The target is large ribosomal subunit protein bL21 from Eubacteriales.

Target sequence: MYAVLKTGGKQYRVQEGDVIYVEKLDAEVDSTVELEEVLAVGTDAGIKVGAPVVAGAKVVAKVAAQGKAKKVIVFKYKAKKDYRRKNGHRQPYTKLVIEKIEA

Starting minibinder: SGAEALRRRRNRRYIRMMRRELDRFLRENPSAKKRAIARKDFKAFVRAMRGGVDAEDVYTIALAHLRYLQ

This is the structural model for those sequences.
Amino acid sequence: MYAVLKTGGKQYRVQEGDVIYVEKLDAEVDSTVELEEVLAVGTDAGIKVGAPVVAGAKVVAKVAAQGKAKKVIVFKYKAKKDYRRKNGHRQPYTKLVIEKIEA
Amino acid sequence: SGAEALRRRRNRRYIRMMRRELDRFLRENPSAKKRAIARKDFKAFVRAMRGGVDAEDVYTIALAHLRYLQ
């Protein structure tokens, strides 16, 4: 059984025990979050697809870390000469461990 | 409205793309059970698009699910 969840504008296909890195959530490390925007739940017998979400479905995950991604490196092979210098930006993320899919 | 017409046209495009992937799966998969599941699931994907789920999101799910069924 897997679920497709949407958070921070992105889809994640998950099974119990999976580790994913999502757009930052305001939650403390070691706390539990419930992700209710479940777009689909799939099994060997078929799929339930939401309209827009699967009613009664949620994904329970533990917050394993809060962090920032590595700096974005911009290659200027064909960039315009007046291309602005980009400050070192690191995208905040939340590391989640998927504990349970309730469907 | 013009926005709704554009959404319906975009939905039709993604439905055609999903149909091609379904047809390929049906030709290549020897399991009658898995083929029946894939046909049923296609109807669910179309319903989701018509119910307002973004067509590209549904298409991404559909491709991944057909691979899962193989």
């Amino acid at each position: 059984m897997y679920a497709v969840l949407k958070t921070g504008g992105k889809q994640y296909r998950v099974q119990e025990g999976d580790v994913i890195y999502v757009e930052k959530l305001d939650a403390e490390v070691d706390s539990t979050v419930e992700l209710e925007e479940v777009l689909a739940v799939g099994t060997d017998a078929g799929i339930k697809v939401g309209a827009p979400v699967v009613a009664g479905a949620k994904v329970v995950a533990k917050v394993a870390a809060q962090g920032k991604a590595k700096k974005v490196i911009v290659f200027k092979y064909k960039a315009k000469k007046d291309y602005r210098r980009k400050n070192g930006h690191r995208q905040p993320y939340t590391k989640l461990v998927i504990e349970k899919i309730e469907a | 409205s013009g926005a709704e017409a554009l959404r319906r046209r975009r939905n039709r495009r993604y439905i055609r793309m999903m149909r091609r992937e379904l047809d390929r799966f049906l030709r290549e998969n020897p399991s009658a059970k898995k083929r029946a599941i894939a046909r049923k699931d296609f109807k669910a994907f179309v319903r989701a698009m018509r119910g307002g789920v973004d067509a590209e999101d549904v298409y991404t799910i559909a491709l991944a699910h057909l691979r899962y069924l193989q």

Every structure and binding outcome here is a prediction from a modelled interface, not a measurement.

The first trial is A48V+G51F+V53K+L69Y. Binder A48 rests on target V49, V53 and L69 skim target loops, and G51 has no steady partner. Predicted affinity worsens sharply, so the starting design remains the reference, the design to beat. The variant cannot be placed reliably on the target, and no single mutation can be blamed.

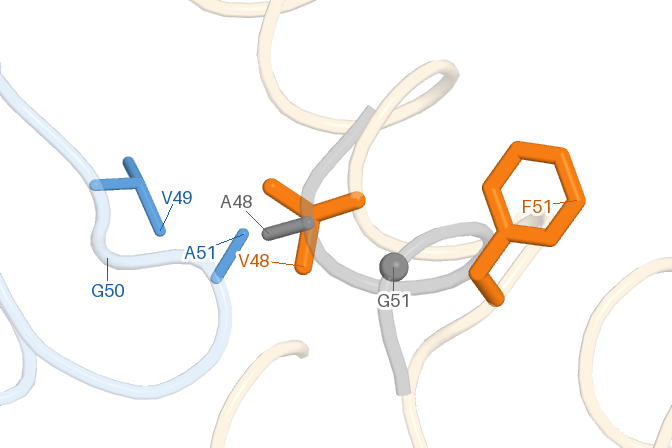
A48V and G51F overlaid on the reference pose near target V49, G50 and A51, with old side chains gray, new ones orange and target residues blue. The close-ups each come from a single predicted structure, whose polar contacts are dashed; the description keeps to bonds found in a majority of the models.

Y68R replaces a tyrosine on binder helix 3 that lies against target Y2, R13 and T43 and hydrogen-bonds to D44. Versus the reference, modelled binding is far weaker. No convincing pose emerges. The site probably prefers an aromatic ring to a positive charge beside target R13.

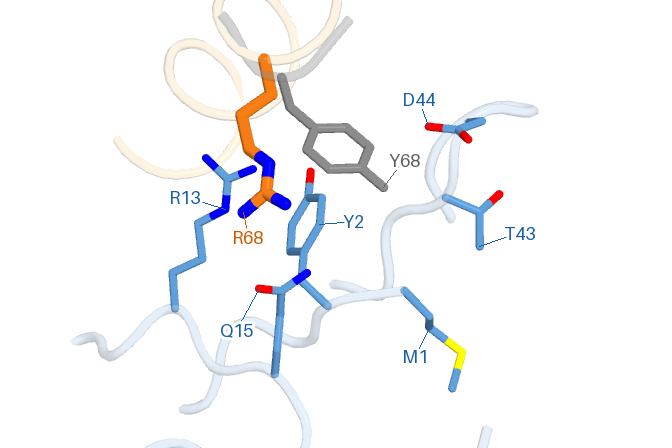
Y68R overlaid on the reference pose among target Y2, R13, T43 and D44.

T60I changes a helix 3 threonine that only grazes target Q11. Predicted binding is flat, and T60 stays. Isoleucine also just brushes Q11, so the extra hydrophobic surface probably goes unused.

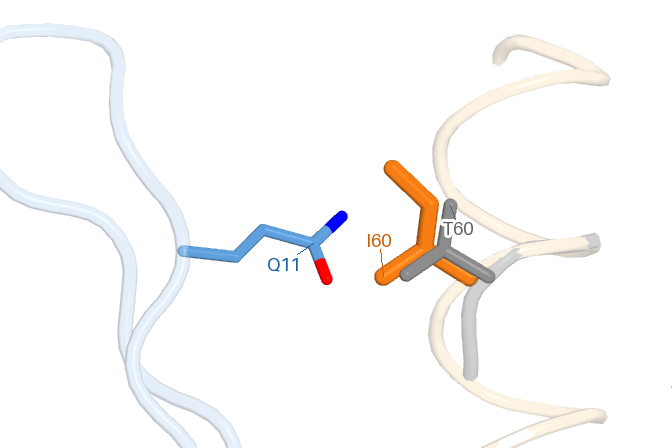
T60I beside target Q11.

A44V enlarges a helix 2 alanine that scarcely reaches target V49. Set against the reference, its computed binding is superior, and it becomes the new reference. Valine now sits against V49, plausibly closing a small hydrophobic gap. Binder Y68 also gains a hydrogen bond to the backbone of target M1.

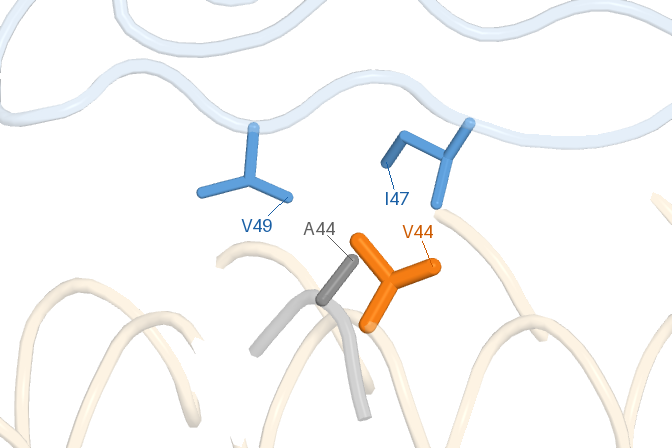
A44V beside target I47 and V49.

D57N+I61M+H65W+Y68E reworks helix 3. D57 forms a salt bridge with target K6, I61 covers target V4 and A40, and H65 and Y68 both contact target Y2. Expected affinity worsens greatly, and the mutations are dropped. With no reliable pose, the cause is uncertain, though losing the Y68 ring again is a reasonable suspect.

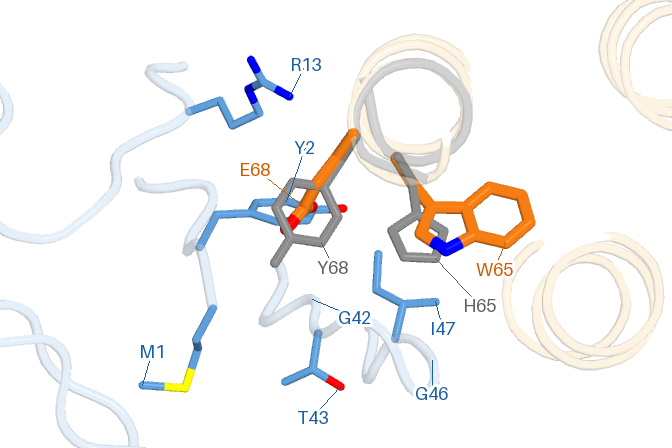
Y68E and H65W overlaid on the reference pose near target M1, Y2, T43 and I47.

K40W+V44M alters a lysine at the fringe of target A45 and G46, plus the valine on target V49. The pair is predicted to bind far more weakly than the reference, which stands. The model finds no dependable placement. Either bulkier side chain might crowd helix 2 against the target.

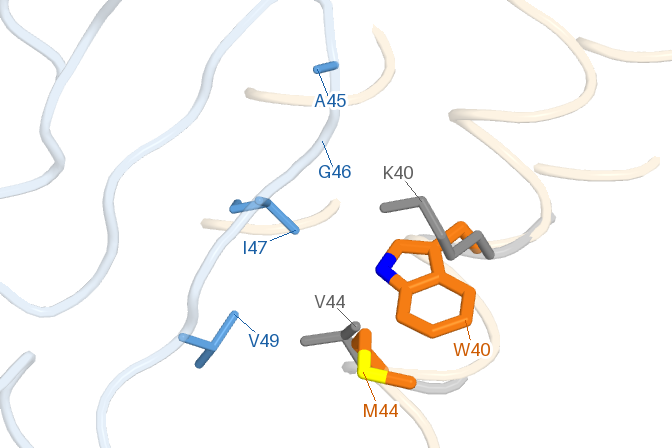
K40W and V44M overlaid on the reference pose near target A45, G46, I47 and V49.

A64W+R67E changes two helix 3 residues: A64 lightly touches target Y2 and R13, while R67 has no lasting contact. Modelled binding is up by a wide margin, making this the reference. W64 spreads across target strand residues V4, Q11, Y12 and R13, with a backbone hydrogen bond to R13, and E67 forms a salt bridge to that same arginine. Both added burial and complementary charge probably help, though their shares are unknown.

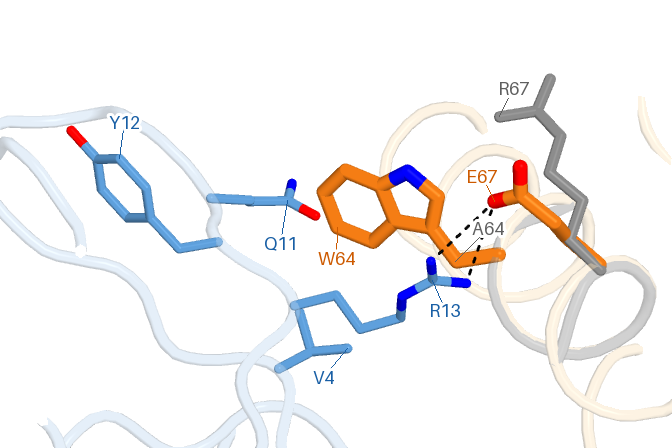
A64W and R67E with target V4, Q11, Y12 and R13.

A48G+E67K removes the methyl group on target V49 and reverses the charge facing target R13. Compared with the reference, predicted binding is far inferior, and neither mutation is kept. G48 only skims the target, the salt bridge disappears, and binder W64 loses its backbone hydrogen bond. Lost packing and charge repulsion could both contribute.

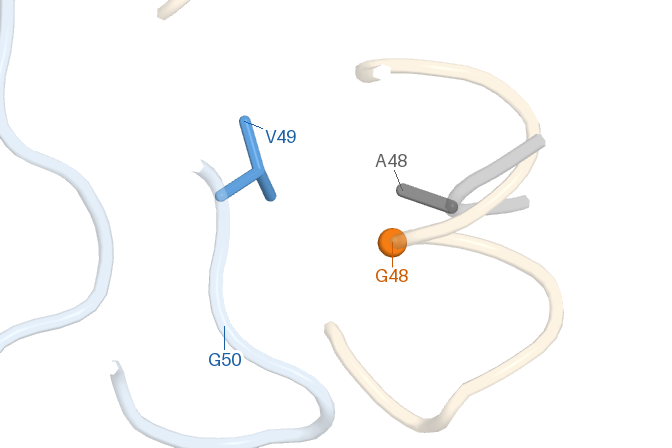
A48G beside target V49 and G50.

Next comes A32P+D57T+I61A+W64M. Binder A32 has no steady partner, D57 bonds to target K6 and Q11, I61 covers target V4 and A40, and W64 spans the target's Q11 to R13 stretch. Computed affinity worsens steeply, leaving the reference unchanged. M64 keeps tryptophan's contacts, but T57 loses the salt bridge and A61 loses the hydrophobic packing. The gap at 61 is a plausible cause, though it is not tested alone.

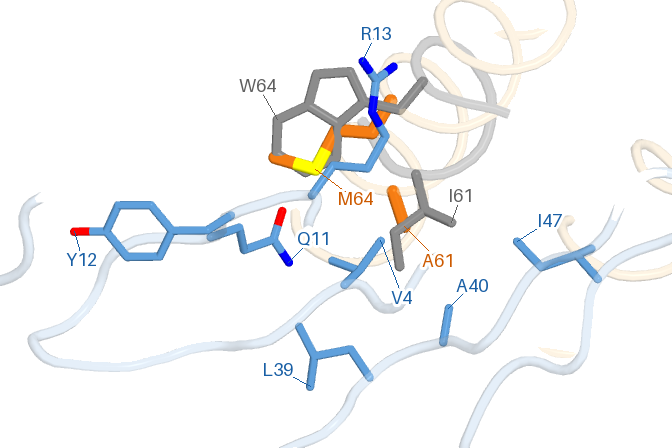
W64M and I61A near target V4, Q11, R13, L39 and A40.

I37K+I61N puts polar side chains in place of two isoleucines, one on target A45 and the other on target V4 and A40. Predicted binding is much weaker than the reference's, so both isoleucines stay. There is no trustworthy pose to inspect, but asparagine seems a poor match for the nonpolar patch under position 61.

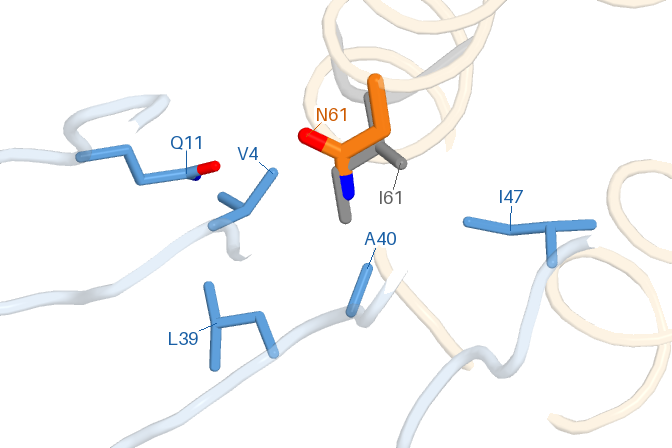
I61N near target V4, L39, A40 and I47.

I37Q+W64F revisits the isoleucine on target A45 and the tryptophan over target V4 and Q11 to R13. Expected binding is up, and the pair enters the reference. Q37 contacts target D44 and A45 and hydrogen-bonds to the A45 backbone, while F64 keeps the larger ring's partners. That new bond may help, but contacts shift elsewhere too: binder I61 gains target L39, while binder D41 loses its hydrogen bond to target I47.

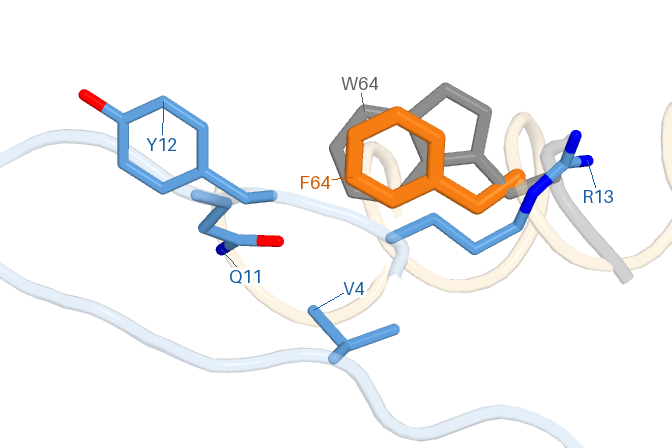
W64F with target V4, Q11, Y12 and R13.

In V44I+D57Q+F64W+E67D, the outgoing V44 touches target I47, D57 bonds to target K6 and Q11, and F64 and E67 both engage target R13. Against the reference, modelled binding proves superior, and all four carry forward. I44 and W64 keep the same partners, D67 preserves the salt bridge, and Q57 trades its polar bonds for packing against target L39. The contacts do not clearly explain the gain, but they suggest the K6 salt bridge is dispensable.

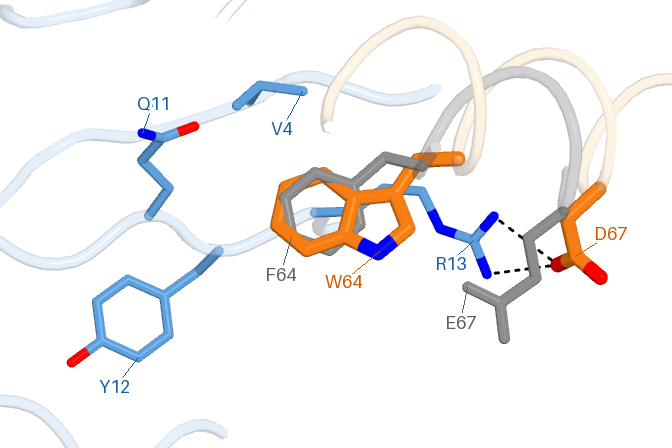
F64W and E67D with target V4, Q11, Y12 and R13.

F45L+V53Q changes the helix 2 ring on target I47 and V49 and a loop valine on target A51. Predicted affinity is maintained, so the reference holds. Leucine makes only glancing contact, while Q53 hydrogen-bonds to the backbone of target G50 and P52. A loss and a gain may cancel, or neither may matter much.

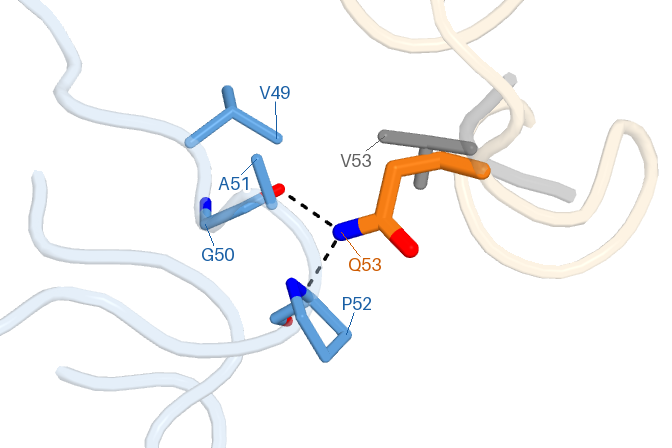
V53Q beside target V49, G50, A51 and P52.

I44V+A55S+Q57T+W64M alters the residues on target I47 (I44), L39 (Q57) and Q11 to R13 (W64), along with A55, which has no steady contact. Computed binding is equivalent to the reference's, and nothing is adopted. V44 and M64 retain their partners, while T57 only brushes L39. Methionine therefore looks acceptable at 64, which adds to the suspicion on I61A in the earlier variant carrying T57 and M64.

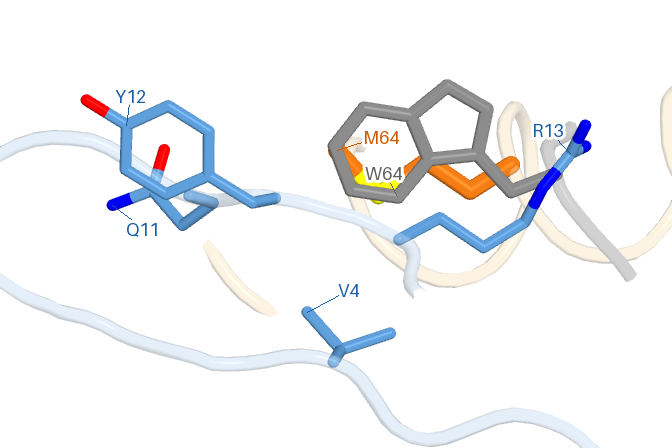
W64M with target V4, Q11, Y12 and R13.

A48Q+D67H replaces the alanine on target V49 and the aspartate paired with target R13. Modelled binding is down heavily, and the reference stays. Q48 still reaches V49, but H67 makes no salt bridge, and binder W64 loses target Y12. The missing negative charge is a likely cause, although the larger residue at 48 may also matter.

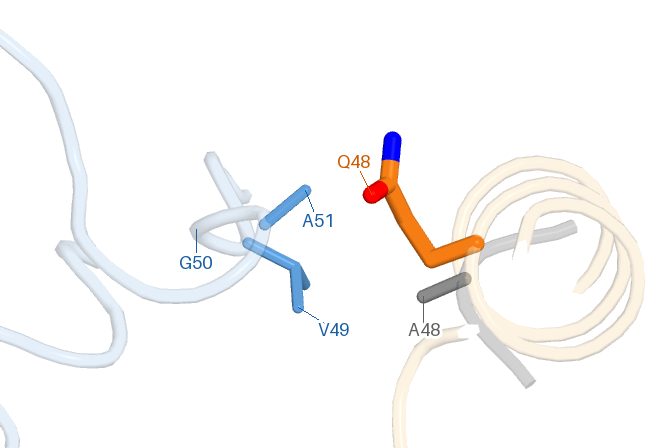
A48Q beside target V49, G50 and A51.

F45I+L69M swaps the ring on target I47 and V49 and the leucine on target D44. Predicted binding is indistinguishable from that of the reference, which is retained. I45 holds only I47, M69 drifts to the edge of D44, and binder D41 regains its bond to the I47 backbone. Position 45 apparently does not require an aromatic ring.

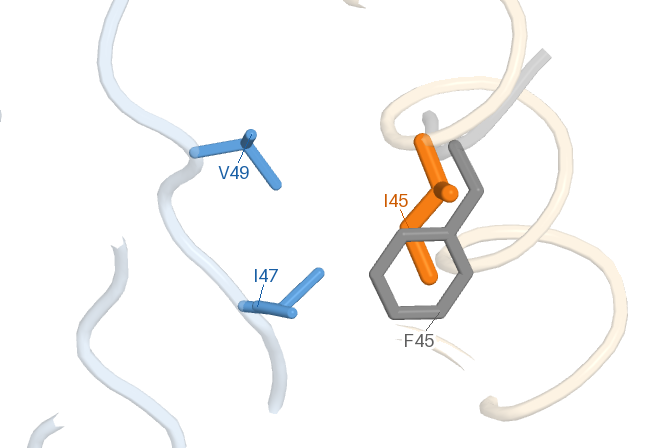
F45I beside target I47 and V49.

I15R+I44V+A55S+Q57T changes two residues without steady contacts, I15 and A55, plus I44 on target I47 and Q57 on target L39. Expected affinity is maintained, with no change of reference. R15 and S55 stay unengaged, V44 still meets I47, and T57 grazes target Q11 and L39. Positions 44 and 57 seem to tolerate these smaller side chains.

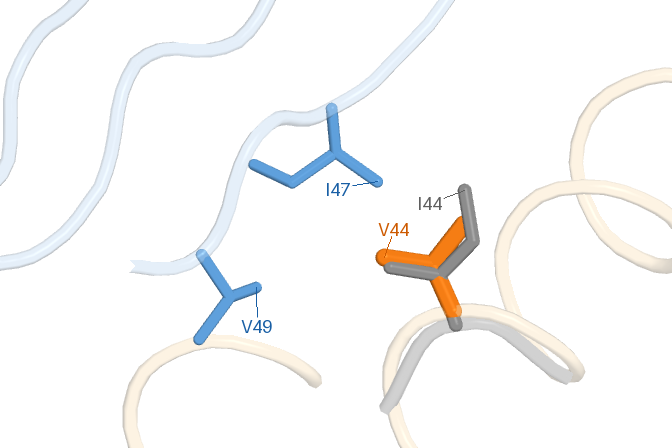
I44V beside target I47 and V49.

The best design overall comes from the V44I+D57Q+F64W+E67D trial. It differs from the start by I37Q+A44I+D57Q+A64W+R67D and is predicted to bind far better, with a confidently modelled interface.

Final sequence: SGAEALRRRRNRRYIRMMRRELDRFLRENPSAKKRAQARKDFKIFVRAMRGGVDAEQVYTIALWHLDYLQ

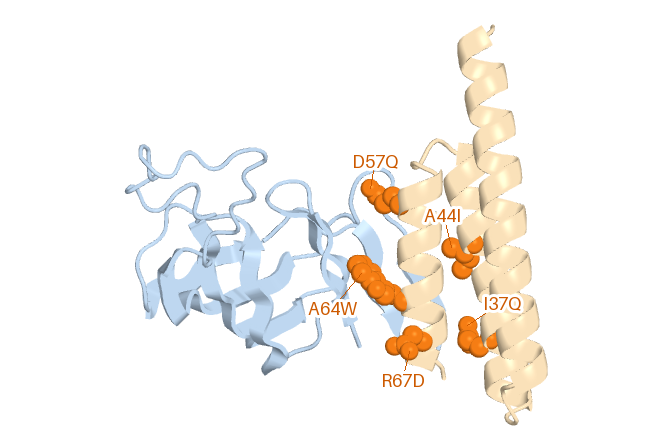
The final complex, with the target pale blue, the binder pale orange and side chains that differ from the start as orange spheres.

The predictions favor a binder whose helix 3 covers the target's strands. That means isoleucine at 61 on target V4 and A40, a large hydrophobic residue at 64 (tryptophan, phenylalanine or methionine) over target V4 and Q11 to R13, and aspartate or glutamate at 67 for target R13. H65 and Y68 complete this face against target Y2.

On helix 2, they favor valine or isoleucine at 44, a hydrophobic residue at 45 and alanine at 48, together facing target I47 and V49. Glutamine at 37 can bond to the backbone of target A45.

The clearest thing to avoid is arginine in place of binder Y68. Replacing I61 or A48, removing the acid at 67, and combining tryptophan at 40 with methionine at 44 also accompany large predicted losses, although those warnings all come from variants with several mutations.